The surface this binder covers has a hydrophobic patch at either end and a charged region in between. One patch is built from leucine and valine around a loop, the other from aromatic and aliphatic side chains on and just beyond a helix. Aspartates and arginines fill the middle, including a pair of neighboring arginines in a loop. The target is a type II toxin-antitoxin system RelE/ParE family toxin from Synechococcales.

Target sequence: MDIRLLDAARDDLRNGWIFYERQLVGLGDRFLDAIEADVRFLSLYAGIHSKVDGFHRLLIRRFPFALYYLVEEERIDIYAILDCRRDPLLIRSRLQTDRPNP

Starting binder: SEEEREELNKAYFEALDALKAIRERVRAPLAKLIILVKKTGLSEGEKREIIKKIVRIDEIVTDELDEARKVVDEIYEEIKRAL

The predicted pose of the binder on its target:
Amino acid sequence: MDIRLLDAARDDLRNGWIFYERQLVGLGDRFLDAIEADVRFLSLYAGIHSKVDGFHRLLIRRFPFALYYLVEEERIDIYAILDCRRDPLLIRSRLQTDRPNP
Amino acid sequence: SEEEREELNKAYFEALDALKAIRERVRAPLAKLIILVKKTGLSEGEKREIIKKIVRIDEIVTDELDEARKVVDEIYEEIKRAL
Repeated sequence: MDIRLLDAARDDLRNGWIFYERQLVGLGDRFLDAIEADVRFLSLYAGIHSKVDGFHRLLIRRFPFALYYLVEEERIDIYAILDCRRDPLLIRSRLQTDRPNP
Repeated sequence: SEEEREELNKAYFEALDALKAIRERVRAPLAKLIILVKKTGLSEGEKREIIKKIVRIDEIVTDELDEARKVVDEIYEEIKRAL
């Protein structure tokens, strides 16, 4: 299954890297590695779990982040990679802006 | 001291890297099992149920490694404050 990061999700990765790298040099790379590893494994089973707020959600357990995605024609489209502690209304607004999900 | 802080950071990353390696070591055969399920003549419903079990194995391992990671983080912060 192919992986596509939407522009907003790509920005989320960069912002996450900056956040963790500021805490400890080298931690940002571990954050990116964790996301990449989880996405690679997800590609084998994406879409088997029900949606939350119109998107499938994957918890990145090593970091308090969640990845929001849809499966379209054998492609995983990643819309957002957001800190789980953020206001749910802000998360929902973000997801509706990138993909108006019916 | 700066040397002690660098030793702490190195040990911290070695611990994180070890936990990552364990998770990757477990995921490799699980990925092979998922691929084999997809090649079977089983119904799509039967395939999905087996794949959910395989993914559950990964979830259990990841949860336990995450708990270990939390303890590593706690130890790191305690030592850092003492240095």

The design is an 83-residue minibinder that meets the toxin with two helices. At each step, a script makes a mutation in the parent sequence, meaning the best design so far. All the structures and binding changes described here are computed predictions, not experimental observations.

The first step is R27Y, in the binder's first helix. Basically, it pushes predicted binding downward. Binder Arg27 forms a salt bridge with target Asp38 and rests against target Phe41, while the tyrosine variant cannot be placed reliably. Tyrosine could offer a ring to Phe41 but has no positive charge for Asp38, which may explain the loss. Arginine stays.

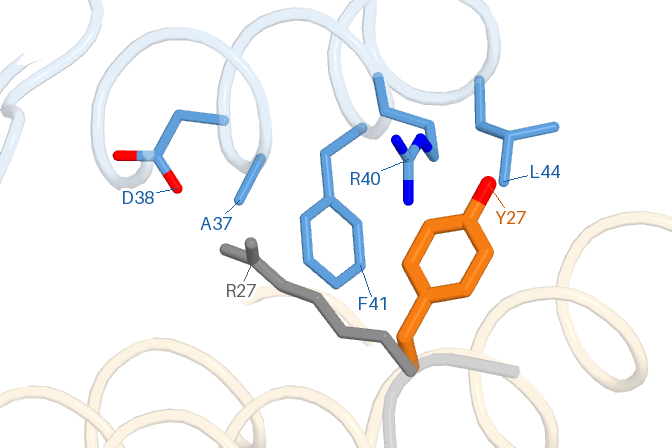
R27Y beside target Asp38 and Phe41, with the old side chain in gray, the new one in orange and target residues in blue. Each close-up shows one of several predicted models, with close polar atoms joined by dashes; only those that persist from model to model count as bonds in the text.

With R27P, predicted binding to the target is severely impaired. The model finds no trustworthy arrangement for this complex either. Proline gives up the same salt bridge and also lacks the backbone NH needed in the middle of a helix, so it probably adds distortion to the missing charge. The mutation is dropped.

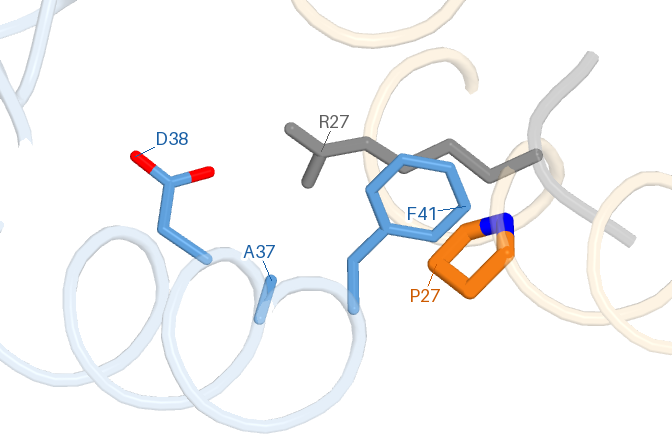
R27P superimposed on the parent's pose, near target Ala37, Asp38 and Phe41.

Next comes Y12I, earlier in the same helix. Honestly, this mutant looks like a big step backward in the prediction. Binder Tyr12 lies against Leu24 in the target's hydrophobic loop, and with isoleucine the binding geometry becomes uncertain. Being hydrophobic is apparently not enough here, and the ring's reach or flat shape may matter. Tyrosine is retained.

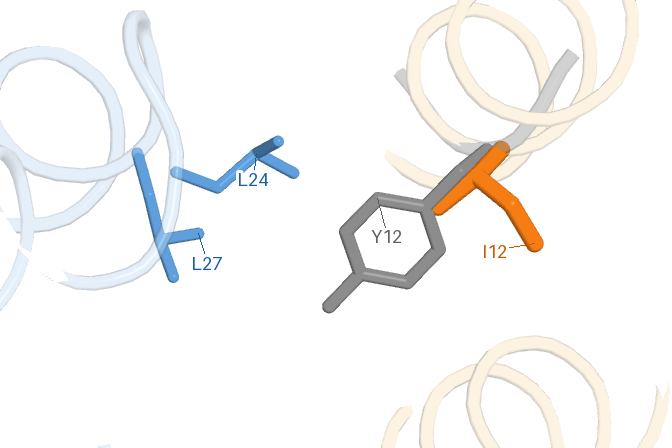
Y12I overlaid on the parent's pose, with target Leu24 and Leu27.

On this prediction, T62G in the second helix would make binding stronger. Binder Thr62 sits against target Arg61, which glycine hardly reaches. Elsewhere, binder Arg23 loses its salt bridge to target Asp38 and its packing with target Arg62, while binder Arg27 settles against Asp38. Glycine usually costs helix stability, so the gain may come from giving this charged region room to rearrange. T62G enters the parent sequence.

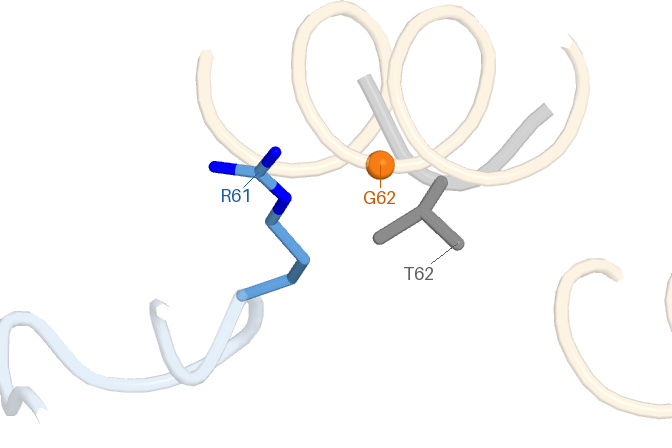
T62G and target Arg61.

As for F13L, this binder is expected to hold the target about as tightly as the parent does. Binder Phe13, in the first helix, covers target Leu24, Gly26, Leu27 and Arg30. Leucine reaches the same residues, and binder Asn9 picks up contact with Leu24. An aliphatic side chain seems able to do the ring's job, but without a clear gain it is not adopted.

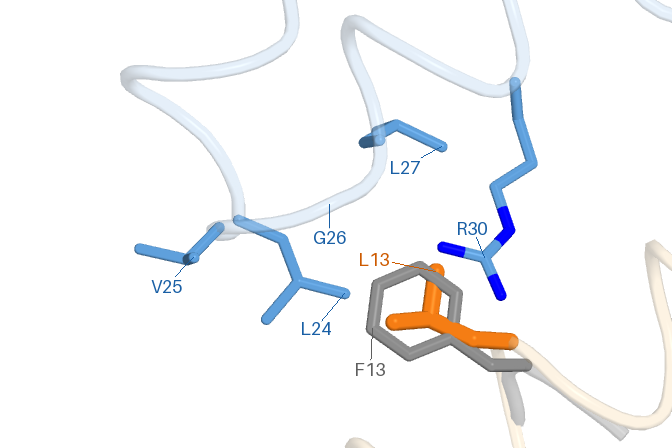
F13L among target Leu24, Val25, Gly26, Leu27 and Arg30.

Basically, Y12D pushes modelled binding sharply downward. The binder tyrosine that leaned on target Leu24 becomes a short, charged residue, and no dependable complex emerges. A carboxylate is a poor partner for leucine. Taken with the isoleucine result, this suggests that the position needs a large, perhaps aromatic, surface. The parent sequence is unchanged.

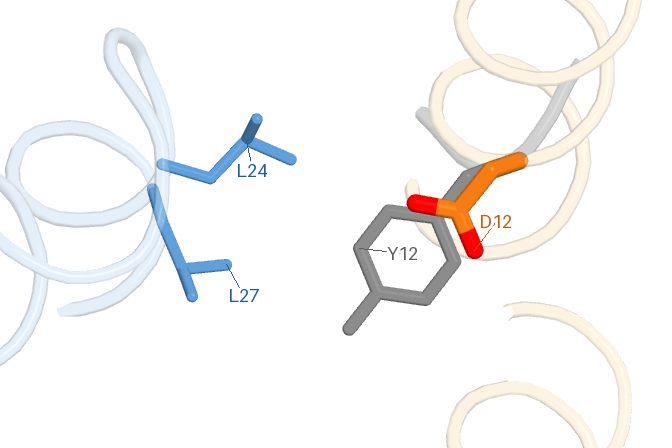
Y12D placed on the parent's pose, beside target Leu24 and Leu27.

Under V55Q, computed binding to the target is badly impaired. Binder Val55, in the second helix, nestles against target Tyr45. The glutamine variant's placement is too uncertain to read contacts from, but a longer, polar side chain plausibly fits poorly where a compact hydrophobic one met the ring. Valine stays.

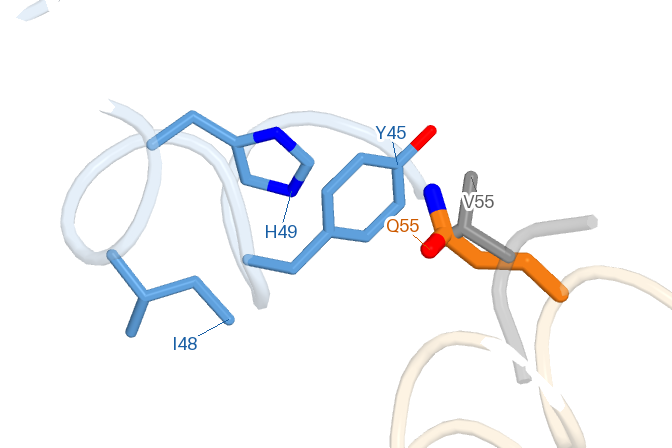
V55Q with target Tyr45, Ile48 and His49.

One helical turn along is D58M. Honestly, the modelled mutant looks like a step backward. Both aspartate and methionine touch target Phe41, but with methionine, binder Leu30 loses its hold on that ring. Binder Arg23 regains its salt bridge to target Asp38, and binder Arg27 packs against target Ala37 and hydrogen-bonds to its backbone. These additions apparently fail to offset the disturbed packing around Phe41, and D58M is discarded.

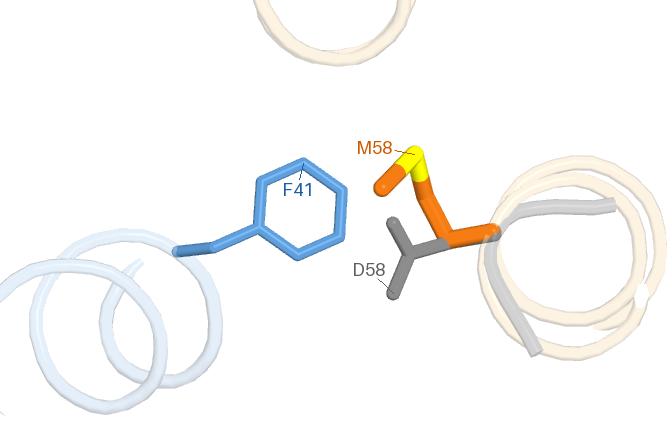
D58M next to target Phe41.

On this prediction, I34L would make binding essentially no different. Binder Ile34, in the first helix, contacts target Leu44, and leucine extends that contact to target Phe41 and Tyr45. Meanwhile, binder Ile51 takes over from binder Lys52 against target Ile48. Touching more residues does not necessarily make a better interface, and the parent sequence keeps isoleucine.

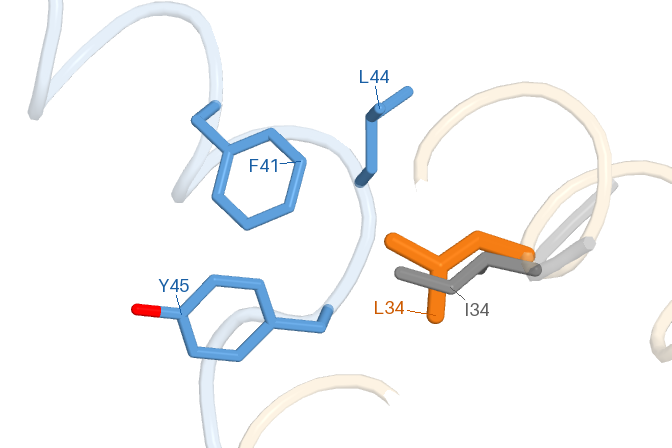
I34L alongside target Phe41, Leu44 and Tyr45.

With R69Q in the second helix, the binder is predicted to grip the target more tightly. Binder Arg69 hydrogen-bonds to the backbone of target Arg62, an arrangement that brings positive residues together. Glutamine packs against Arg62 instead, and the backbone of binder Leu16 gains a hydrogen bond to that arginine. Binder Asp66 also gains a salt bridge to target Arg61 and a hydrogen bond to the Arg62 backbone. Removing a like charge may let the target's loop settle against the binder. R69Q is carried forward.

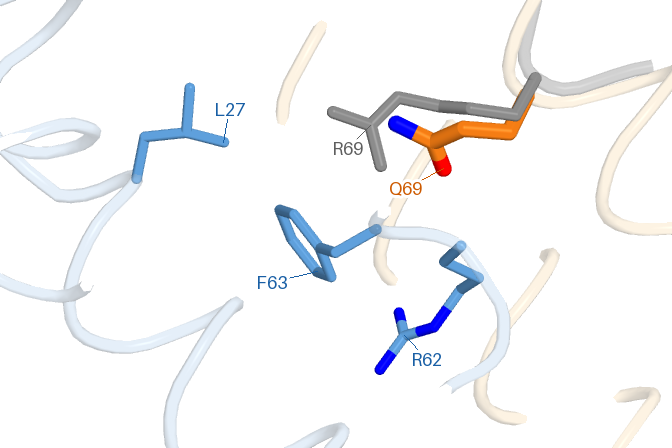
R69Q with target Leu27, Arg62 and Phe63.

Basically, F13Q sends predicted binding steeply downward. The binder gives up the ring that covered target Leu24, Gly26, Leu27 and Arg30, and the model can no longer position it with confidence. Since leucine is tolerated here, the likely problem is glutamine's polar amide facing a greasy patch. Phenylalanine remains.

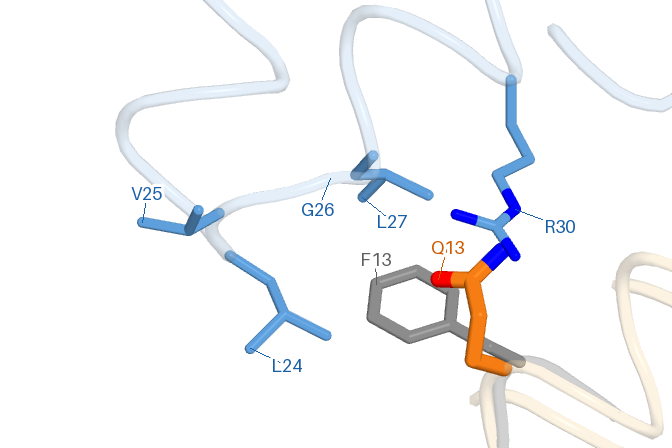
F13Q superimposed on the parent's pose, near target Leu24, Leu27 and Arg30.

Under K20A, binding to the target is improved in the model. Binder Lys20, in the first helix, forms a salt bridge with target Asp33, whereas alanine only grazes target Arg62. Binder Gln69, however, gains a hydrogen bond to the Arg62 backbone. A small, helix-friendly residue beside that arginine may be worth more than the lysine's ion pair. K20A joins the parent sequence.

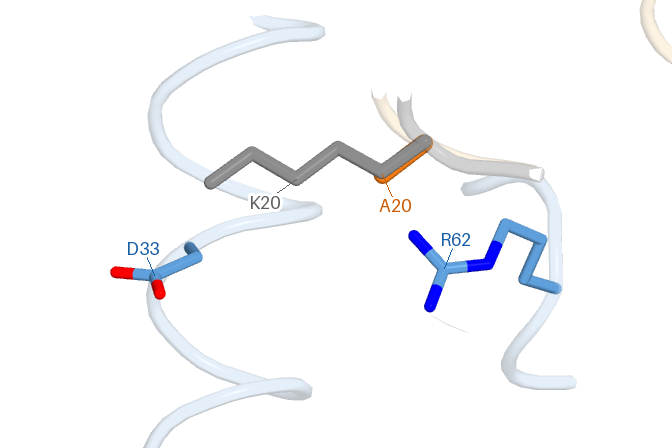
K20A with target Asp33 and Arg62.

F13L now comes up on this updated parent. Honestly, the prediction looks like a wash. Leucine again keeps phenylalanine's contacts with target Leu24, Gly26, Leu27 and Arg30. Binder Asn9 reaches target Leu24 and binder Val55 reaches target Ile48, without any clear benefit, so the mutation is left behind.

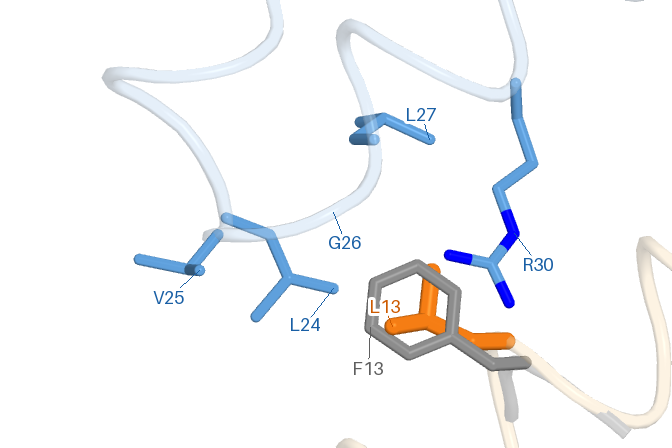
F13L beside target residues Leu24 through Leu27 and Arg30.

On this prediction, D66A would make binding stronger. Binder Asp66, in the second helix, packs and forms a salt bridge with target Arg61, and it hydrogen-bonds to the backbone of target Arg62. Alanine keeps only the packing. Binder Asp63 now lies against Arg61, while binder Arg23 no longer crowds that target arginine. Reduced repulsion and alanine's preference for helices could outweigh the lost polar bonds, though the contacts alone do not settle it. D66A is kept.

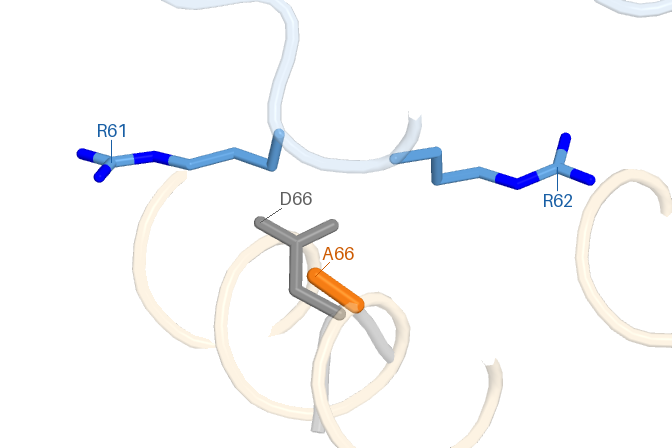
D66A near target Arg61 and Arg62.

As for F13L on the parent that includes D66A, expected binding is about the same. Here binder Phe13 also touches target Val25. Leucine lets go of Val25 but holds the rest of the patch, and binder Asn9 again meets target Leu24. The exchange seems even, and phenylalanine stays.

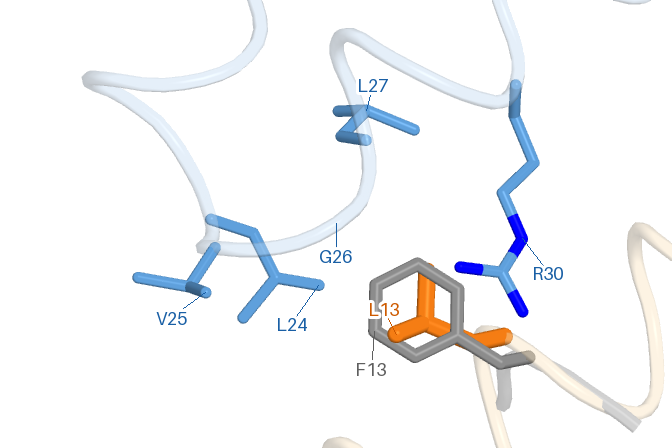
F13L with target Leu24, Val25, Gly26, Leu27 and Arg30.

Basically, A31K moves predicted binding nowhere. Binder Ala31, in the first helix, only brushes target Phe41 and Leu44, while the longer lysine packs against both. At the same time, binder Glu24 loses a salt bridge to target Arg40. The gain and loss may cancel, and the parent sequence retains alanine.

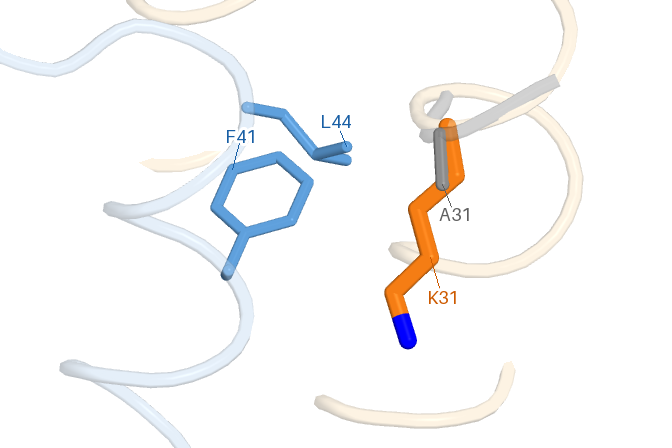
A31K next to target Phe41 and Leu44.

Under D58V, modelled binding to the target is impaired. Valine touches target Phe41 as aspartate does, and binder Ala31 joins in, but binder Leu30 loses contact with the ring. Binder Arg23 gains a salt bridge to target Asp38, while binder Arg27 shifts its packing from Asp38 to target Ala37. Methionine at position 58 also cost the Leu30 contact, suggesting that both hydrophobic replacements upset the fit around Phe41. Aspartate stays.

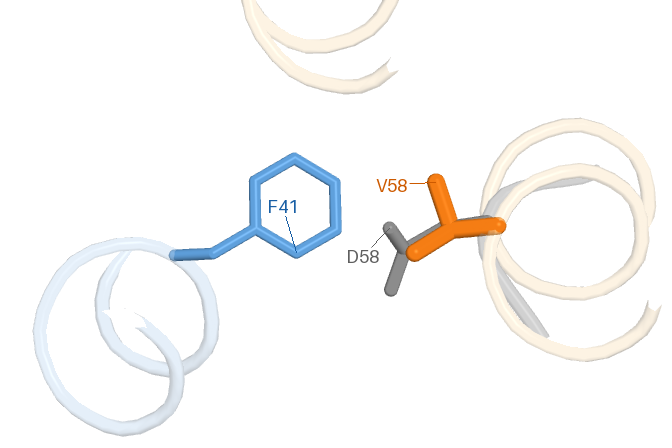
D58V and target Phe41.

On this prediction, E59T would leave binding much as it is. Binder Glu59, in the second helix, makes only glancing contact with target His49, and threonine has no consistent partner on the target. The position appears peripheral, and the mutation is not taken up.

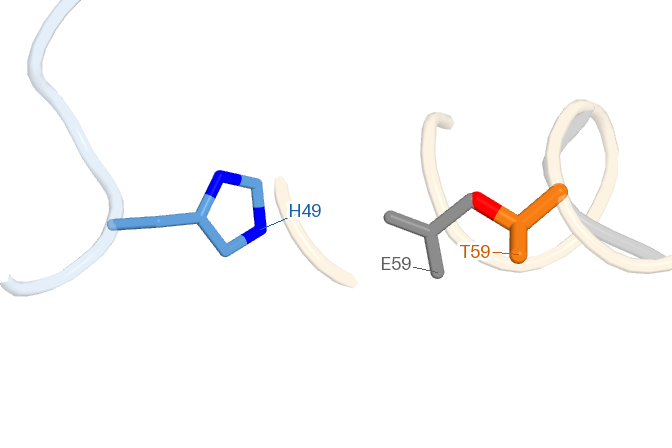
E59T beside target His49.

The best design overall is K20A/T62G/D66A/R69Q. It is predicted to bind far better than the starting binder, and its interface is modelled with confidence.

Final binder: SEEEREELNKAYFEALDALAAIRERVRAPLAKLIILVKKTGLSEGEKREIIKKIVRIDEIVGDELAEAQKVVDEIYEEIKRAL

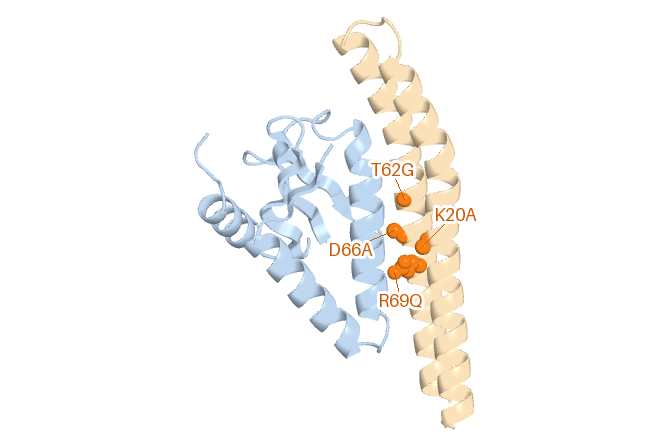
The whole final complex, with the target in pale blue, the binder in pale orange and the K20A/T62G/D66A/R69Q positions as orange spheres.

For this target, the predictions favor a binder that covers both hydrophobic patches. At the loop around target Leu24, that means tyrosine at binder position 12 and a sizeable hydrophobic residue, phenylalanine or leucine, at 13. Against target Phe41, Leu44 and Tyr45, it means binder Leu30, isoleucine or leucine at 34, and a compact valine at 55. Between the patches, binder Arg27 supplies both a charge for target Asp38 and packing for Phe41. Binder Asp17, Glu24 and Asp63 pair with target Arg30, Arg40 and Arg61 respectively, although no step tests those positions directly.

Around target Arg61 and Arg62, the predictions favor smaller, uncharged replacements on the binder: alanine at 20 and 66, glycine at 62, and a hydrogen-bonding glutamine at 69. Every retained mutation lies here, and some give up a salt bridge, so space and less positive crowding seem to matter more than collecting ion pairs. The predictions argue against isoleucine or aspartate at binder position 12, glutamine at 13 or 55, tyrosine or proline at 27, and methionine or valine in place of binder Asp58, even though that aspartate sits beside an aromatic ring.